# Side-chain swaps in a minibinder for a bacterial PIN domain

The target was a bacterial PIN domain-containing protein. Its site consisted of helical surface and neighbouring loops, mixing hydrophobic and polar side chains.

Target sequence: MFPTQCDSRDAIARDRVKFKRVVFDTNVVLSALLFRSGSLAPLRRMWSSHACTPLVSAAMAEELLRALSYPKFRLNQHERDALLLEYLPHCEAVTVPSALPILPECRDANDRMVLALAVAANADALVTGDRDLLALDDRFVIPIIAPARFLKRS

Starting binder, 68 residues: QRRKLSEAEQIMMLLIRIFFSFLEHKAEEAVRAGKSDEEIREIVEKAAEKYGRRLRRSFIEAARKELQ

Here is the predicted structure of the unmutated complex.
Amino acid sequence: MFPTQCDSRDAIARDRVKFKRVVFDTNVVLSALLFRSGSLAPLRRMWSSHACTPLVSAAMAEELLRALSYPKFRLNQHERDALLLEYLPHCEAVTVPSALPILPECRDANDRMVLALAVAANADALVTGDRDLLALDDRFVIPIIAPARFLKRS
Amino acid sequence: QRRKLSEAEQIMMLLIRIFFSFLEHKAEEAVRAGKSDEEIREIVEKAAEKYGRRLRRSFIEAARKELQ
Repeated sequence: MFPTQCDSRDAIARDRVKFKRVVFDTNVVLSALLFRSGSLAPLRRMWSSHACTPLVSAAMAEELLRALSYPKFRLNQHERDALLLEYLPHCEAVTVPSALPILPECRDANDRMVLALAVAANADALVTGDRDLLALDDRFVIPIIAPARFLKRS
Repeated sequence: QRRKLSEAEQIMMLLIRIFFSFLEHKAEEAVRAGKSDEEIREIVEKAAEKYGRRLRRSFIEAARKELQ
């Protein structure tokens, strides 16, 4: 077997790099917190063990609070507080300047908020299941990775 | 003389509210389970120690940003 140049190998090498400071979109966080037997539940251990540091802005924290309050989840206040304490204390707070001018076009304000946070924080990765965000990976300065792929590399 | 809260300070204030609400809930659960006063104190103190160190770090970081 002949060792060859670094094209496909560069992509494979990126898969082995640990991501330390990571933005998780709200649906990924919700899934990890709400579904203890779900495929994203291992993220809770990664956060609490400091295998990675989740990044958050005040706007993202407020969105998470609102999402946990949706009636369909049937959570009382104590249950919401417990779930938030599994996540927010592990987060690094990041200020997102109003003058972040260069983001890919997206129609969803929540998607724009997540991209802005990733850029402002200089995140190592953005983890999302959103197909519209994942489609931006080849033209965004921060790697955009599906949750299953993130978990395999961790 | 007013200053607006930084994002780190906003998140810290939210965490403080959640932290005390969670400790109150832990105490209420222990009372309902019939725990002794000593057992309740131990349960609340362990929870406060575990989560309080995390909040302290965030508070120090927020204060440093304000001092430059």

All structures and binding effects described here were computed; none was measured.

The binder's first helix lay along the site. Its Glu7, Gln10 and Ile11 gathered around target Ala58, while its Leu14, Leu15 and Ile18 met target Leu65, Leu84, Leu85 and Leu88. Further along, binder Ser21, Phe22 and His25 faced the stretch from target His78 to Leu85. From the second helix, binder Arg54 reached target Pro89 and His90. Each trial was built on the running best, initially this design, and compared with it.

## Trial 1: I11E + R54I

I11E + R54I probably impaired binding, according to the prediction. Binder Ile11 had nestled against target Val56, Ser57, Ala58 and Ala93, and binder Arg54 had hydrogen-bonded to target His90. The variant could not be placed reliably. Burying a charge in that largely nonpolar patch was a plausible cost, but the swaps were not separated.

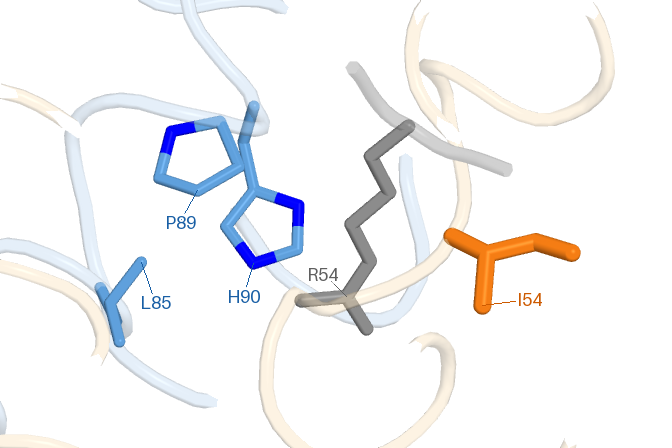
R54I overlaid on the earlier pose near target Leu85, Pro89 and His90, with the old side chain gray, the new one orange and target residues blue. The close-ups each come from a single predicted structure, whose polar contacts are dashed; some don't hold up in repeat predictions, and the text doesn't count them.

## Trial 2: E7P + L15F

I'd call E7P + L15F a predicted loser for binding. Binder Glu7 had hydrogen-bonded to the backbone of target Ala58, and binder Leu15 had rested against target Leu88 and Pro89. No dependable pose emerged. Proline cannot make that side-chain bond and phenylalanine is bulkier than leucine, so either could have been responsible.

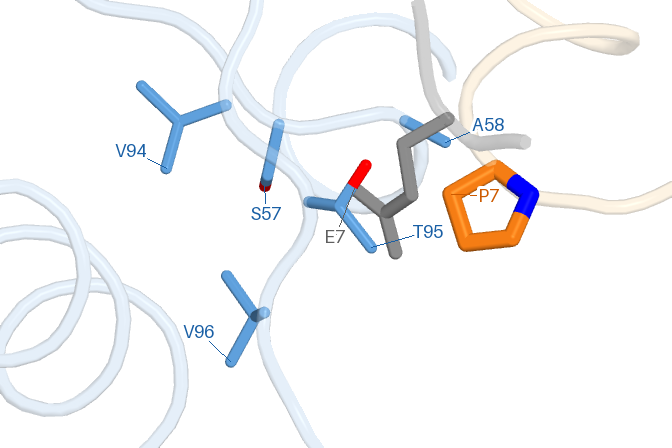
E7P beside target Ser57, Ala58 and Thr95.

## Trial 3: I18N + S21K

Against the running best, I18N + S21K was predicted to be weaker. Binder Ile18 had contacted target Asp81, Leu84 and Leu85, while binder Ser21 hydrogen-bonded to that aspartate. The variant's placement was uncertain. Asparagine may have suited the leucines poorly, or lysine, despite its complementary charge, may have been too long.

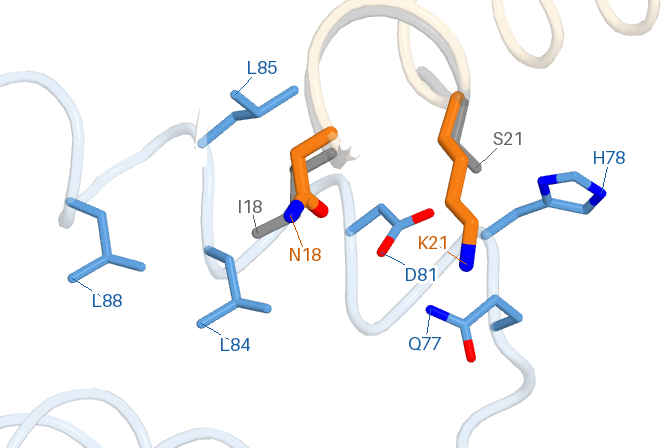
I18N + S21K overlaid on the earlier pose, near target Asp81, Leu84 and Leu85.

## Trial 4: E7L + R54E

Following E7L + R54E, the binder was expected to hold the target less tightly. Leucine removed the group that had bonded to target Ala58, and glutamate reversed the binder's charge beside target Pro89 and His90. Without a trustworthy pose, neither swap could be singled out.

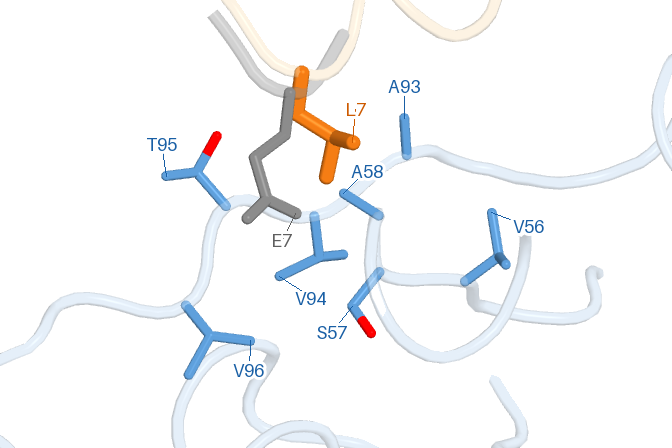
E7L beside target Ala58, Val94 and Thr95.

## Trial 5: E7K

The E7K variant showed a predicted loss of affinity. This lone swap was enough to leave the pose unresolved. Binder Glu7 had touched target Ala58 and Thr95, and its carboxylate could accept a hydrogen bond from a backbone NH. Lysine's charged tip can only donate, which may explain the loss.

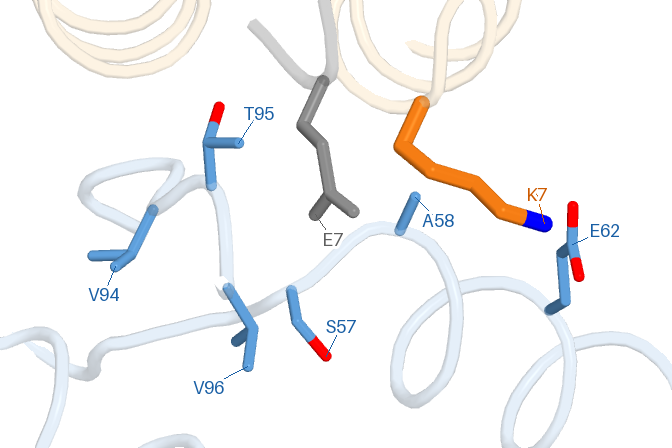
E7K beside target Ala58, Glu62 and Thr95.

## Trial 6: R54Q

With R54Q, predicted affinity held about steady. Binder Gln54 still lay against target Pro89 and His90, but lacked arginine's hydrogen bond to the histidine. That bond and the positive charge both seemed dispensable here. The starting design remained the running best.

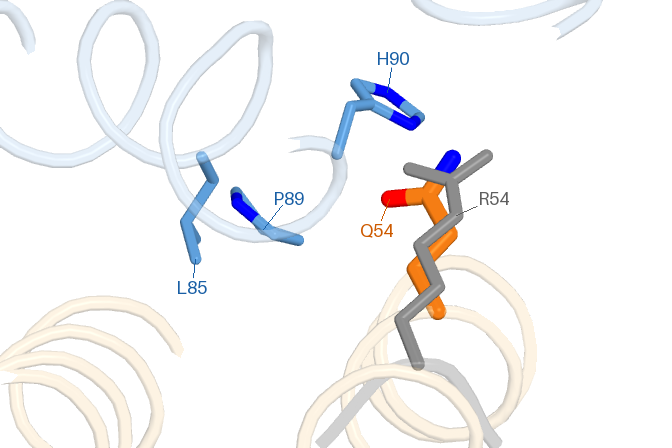
R54Q near target Leu85, Pro89 and His90.

## Trial 7: E7D + I11D

E7D + I11D probably weakened binding in the model, and the complex had no reliable arrangement. The first swap kept the binder's carboxylate on a shorter arm, while the second put a charge where isoleucine had met target Val56 and Ala93. The second looked more disruptive chemically, though this pairing could not prove it.

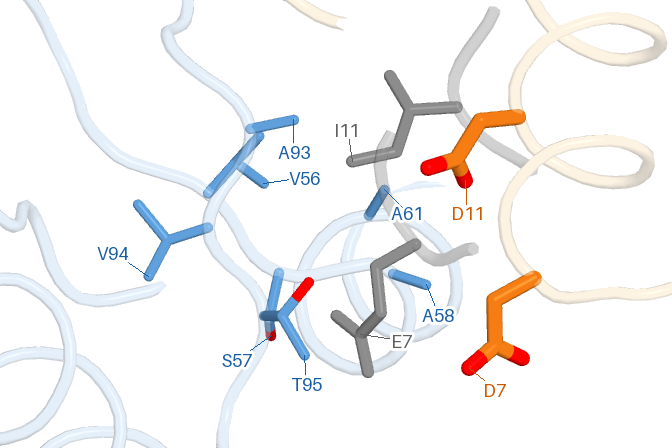
E7D + I11D overlaid on the earlier pose, near target Val56, Ala58, Ala93 and Thr95.

## Trial 8: I18N + F19W

I'd count I18N + F19W as a predicted loser. Binder Phe19 had only grazed target Leu85, whereas binder Ile18 had sat firmly against it and Leu84. No convincing pose was found. A second loss involving Asn18 suggested that those leucines preferred a hydrophobic partner, although the bulkier tryptophan could also have interfered.

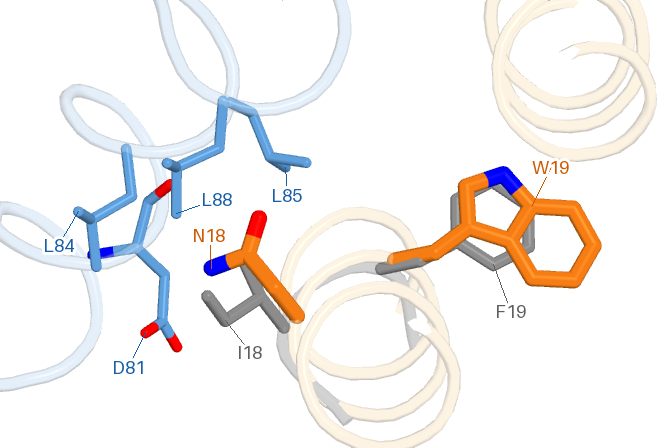
I18N + F19W overlaid on the earlier pose, near target Asp81, Leu84, Leu85 and Leu88.

## Trial 9: R17Q + F22W

R17Q + F22W came out roughly equivalent to the running best in predicted binding. Binder Arg17 had just brushed target Leu65, and glutamine made no lasting contact. Binder Trp22 kept phenylalanine's contacts with target Ala82 and Leu85, reached Asp81 and hydrogen-bonded to His78. The larger ring fitted, but the added contacts brought the pair no clear benefit, and neither swap was kept.

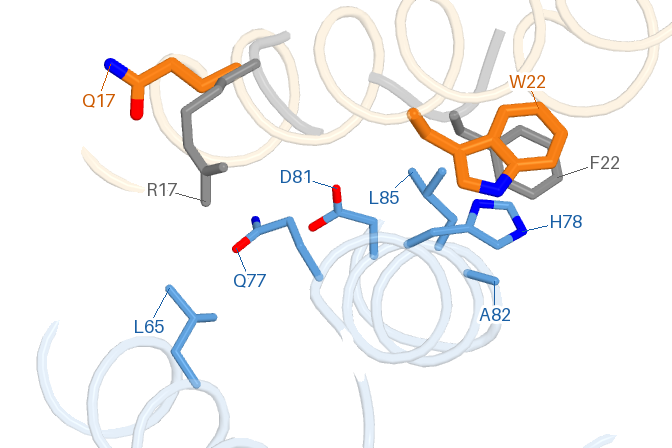
R17Q + F22W near target Leu65, His78, Asp81, Ala82 and Leu85.

## Trial 10: R17T

Following R17T, the binder was expected to bind about as tightly as the running best. Threonine lost the faint touch on target Leu65 and found no steady replacement, suggesting that binder Arg17 had contributed little. The swap was not carried forward.

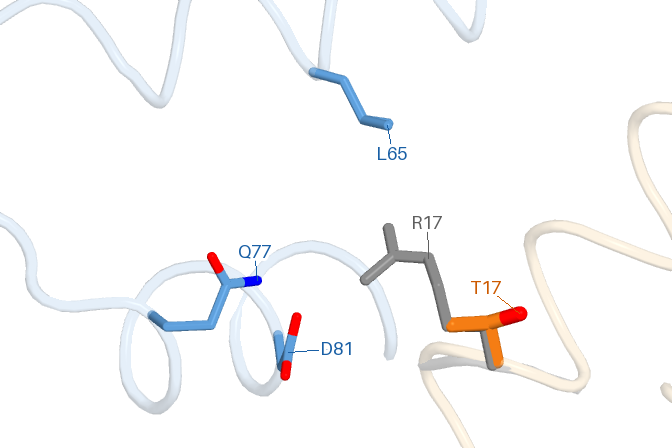
R17T near target Leu65, Gln77 and Asp81.

## Trial 11: R17Q + I18R

The R17Q + I18R variant lost predicted affinity and had no credible pose. Because R17Q had been tolerated in trial 9, suspicion fell on binder Arg18. It brought a long, charged side chain to target Leu84 and Leu85, a mismatch that nearby Asp81 apparently could not offset.

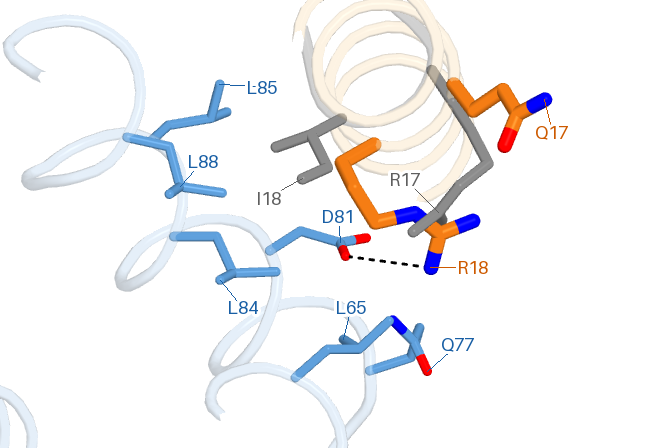
R17Q + I18R near target Leu65, Asp81, Leu84 and Leu85.

## Trial 12: E7R + R54Q

As a result of E7R + R54Q, predicted affinity fell, and the binder's position became uncertain. R54Q alone had been neutral, which pointed to E7R. Like lysine, arginine presumably could not replace the binder's carboxylate against the backbone of target Ala58.

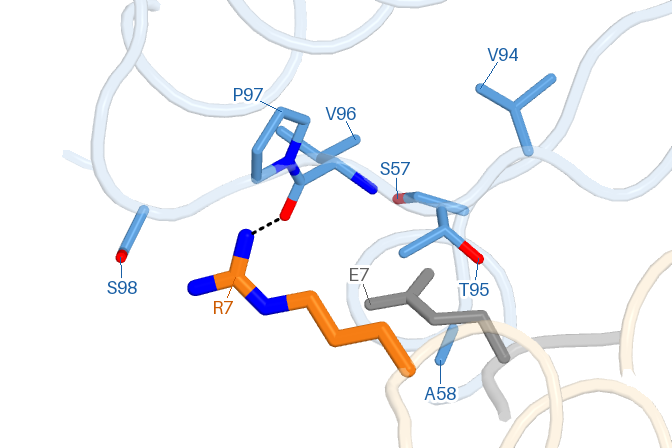
E7R beside target Ala58, Val94 and Thr95.

## Trial 13: R17Y

R17Y probably impaired binding, by the computed comparison. Binder Arg17 had scarcely reached target Leu65, yet tyrosine left no reliable pose. The contacts did not explain this. Since threonine and glutamine had been tolerated, the rigid ring may have been awkward to accommodate.

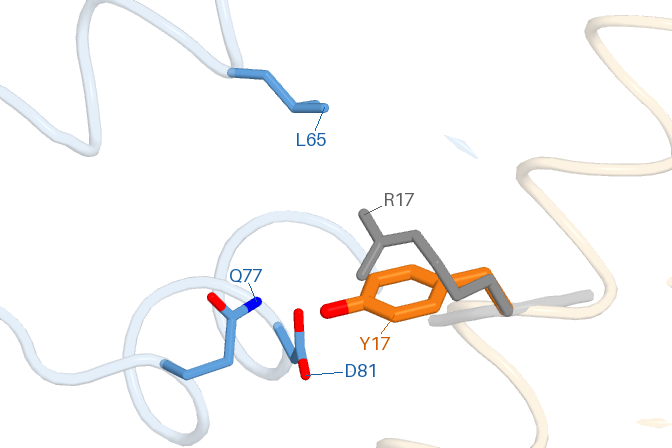
R17Y overlaid on the earlier pose, near target Leu65, Gln77 and Asp81.

## Trial 14: I11T + R54I

I'd call I11T + R54I a loser in predicted binding, again without a dependable pose. Threonine kept the branching of binder Ile11 but offered a smaller, more polar surface to target Val56, Ala58 and Ala93. That may have loosened the fit, although isoleucine at binder position 54, facing target His90, was never tested alone.

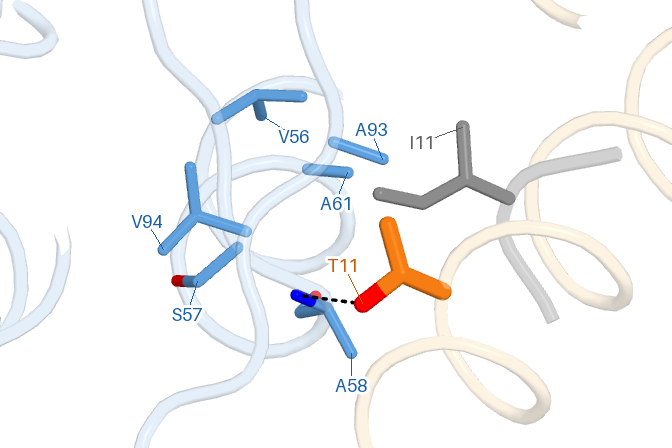
I11T near target Val56, Ser57, Ala58 and Ala93.

## Trial 15: F22Y + K26E

Against the running best, F22Y + K26E was predicted to be stronger. Binder Tyr22 kept phenylalanine's contacts with target Ala82 and Leu85 and extended to His78 and Asp81. Binder Lys26 had lacked a steady partner, whereas Glu26 hydrogen-bonded to target His78, a natural pairing of carboxylate and imidazole. Either swap could have supplied the gain, and both entered the new running best.

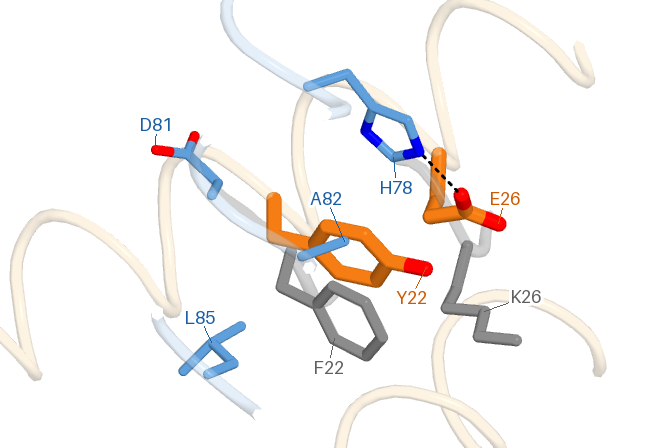
F22Y + K26E near target His78, Asp81, Ala82 and Leu85.

## Trial 16: S58F

Following S58F, the binder was expected to bind far more tightly. Binder Ser58, on the second helix, had made only glancing contact with target Leu88 and Pro89. Phenylalanine settled against target Pro89 and Cys91, and elsewhere binder Tyr51 gained a hydrogen bond to target Glu86. Aromatic rings stack well against proline, and this one probably filled space that serine had left open, helping seat the second helix. The variant became the running best.

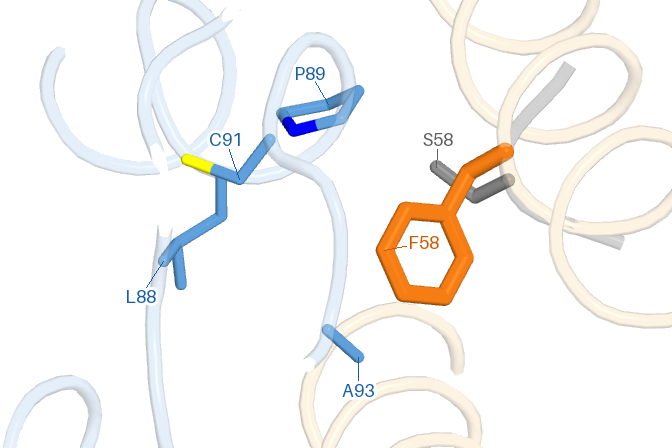
S58F near target Leu88, Pro89, Cys91 and Ala93.

## Trial 17: F58Q + K65Q

The F58Q + K65Q variant showed a large predicted loss of affinity. Binder Gln58 still touched target Pro89 and hydrogen-bonded to the backbone of Leu88, Pro89 and Cys91. Binder Gln65 kept lysine's bond to the backbone of target Ala93 but lost its salt bridge to Glu92. Binder Glu61 now sat near that same negative charge, and the bond from binder Tyr51 to target Glu86 disappeared.

The new hydrogen bonds apparently could not compensate, perhaps because polar groups must give up water to form them. The blame could not be divided between the swaps, and both were dropped.

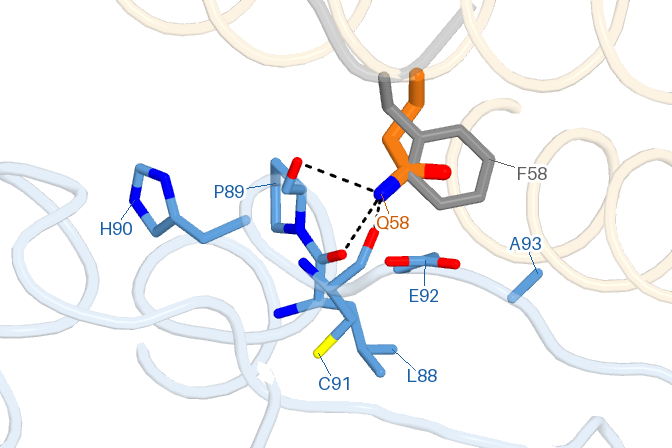
F58Q near target Leu88, Pro89, Cys91 and Glu92.

## Trial 18: L15M

As a result of L15M, predicted affinity decreased. Binder Met15 touched target Leu88 and Pro89, just as leucine had. Elsewhere, binder Ile11 and Phe58 gained contact with target Val56 and Ala93, respectively, but binder Tyr51 lost its bond to target Glu86. The flexible, unbranched methionine may have shifted how the helices sat, though the local contacts gave no explanation. Leucine stayed.

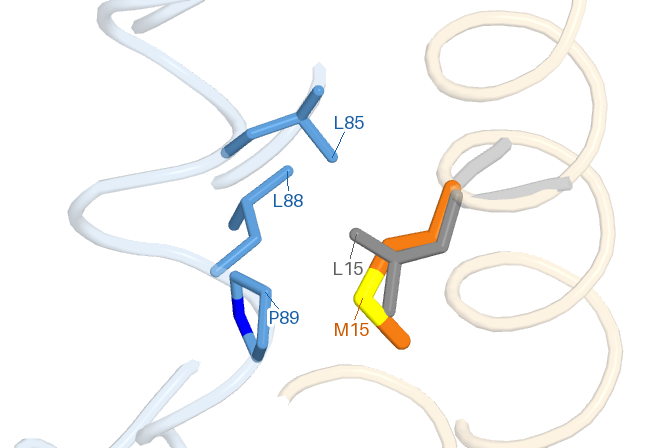
L15M near target Leu85, Leu88 and Pro89.

## Trial 19: E7D + H25G

E7D + H25G probably improved binding, as modelled. Binder Asp7 preserved glutamate's hydrogen bond to the backbone of target Ala58 and its contacts with Val94 and Thr95. Binder Gly25 gave up most of histidine's contact with target His78, which binder Glu29 now reached. Binder Tyr22 also gained a backbone-mediated hydrogen bond with target Asp81, and binder Phe58 reached target Ala93.

Removing the histidine may have let the helix settle closer, but neither swap was isolated, and both were kept. The tolerance of Asp7 also pointed to I11D as the likelier problem in trial 7.

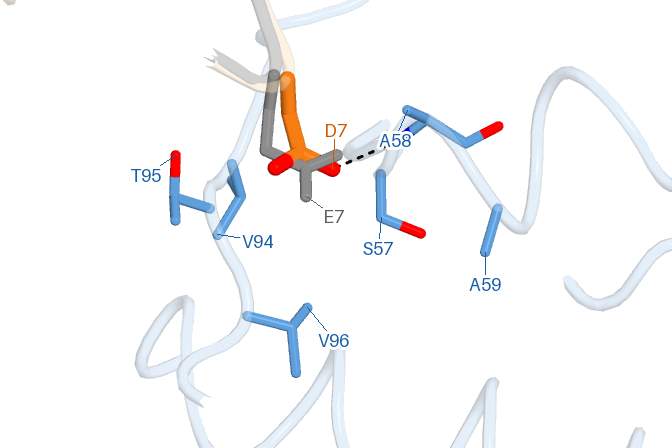
E7D beside target Ala58, Val94 and Thr95.

## The final design

The overall best carried E7D + F22Y + H25G + K26E + S58F. It was predicted to bind far better than the start, with a confidently modelled interface. Along its second helix, Arg54 now formed a salt bridge with target Glu86, and Arg57 hydrogen-bonded to target His50.

Final sequence: QRRKLSDAEQIMMLLIRIFFSYLEGEAEEAVRAGKSDEEIREIVEKAAEKYGRRLRRFFIEAARKELQ

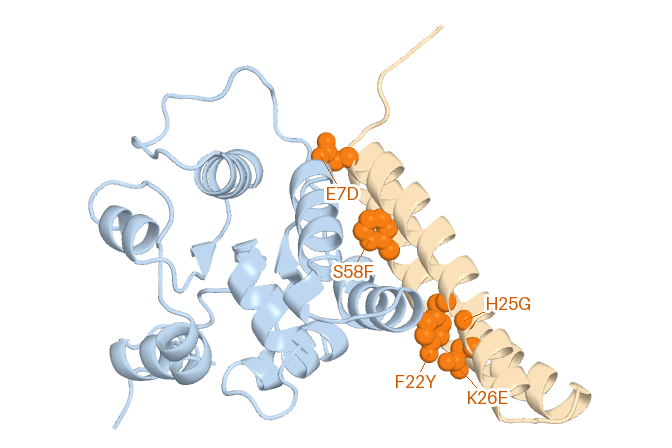
The final complex, with the target pale blue, the binder pale orange and side chains that differ from the start shown as orange spheres.

## What this target wants from a binder

The predictions favored a hydrophobic core: binder Ile11 against target Val56, Ala58 and Ala93, binder Leu15 against target Leu88 and Pro89, and binder Ile18 against target Leu84 and Leu85. The clearest single gain came from an aromatic ring at binder position 58, beside target Pro89 and Cys91.

Around that core, they favored an acidic side chain at binder position 7 for the backbone of target Ala58. Near target His78 and Asp81, they favored binder Tyr22, Gly25 and Glu26, each supported only as part of a pair. Binder Tyr51 and Lys65 were worth keeping as partners for target Glu86 and Glu92, though neither was changed alone. In the starting design, position 17 tolerated modest polar residues and position 54 tolerated glutamine.

The predictions argued against a positive charge at binder position 7, methionine at 15, tyrosine at 17, and giving up Phe58 and Lys65 together. Polar or charged residues at 11 and 18 also fared poorly every time, though always alongside another swap.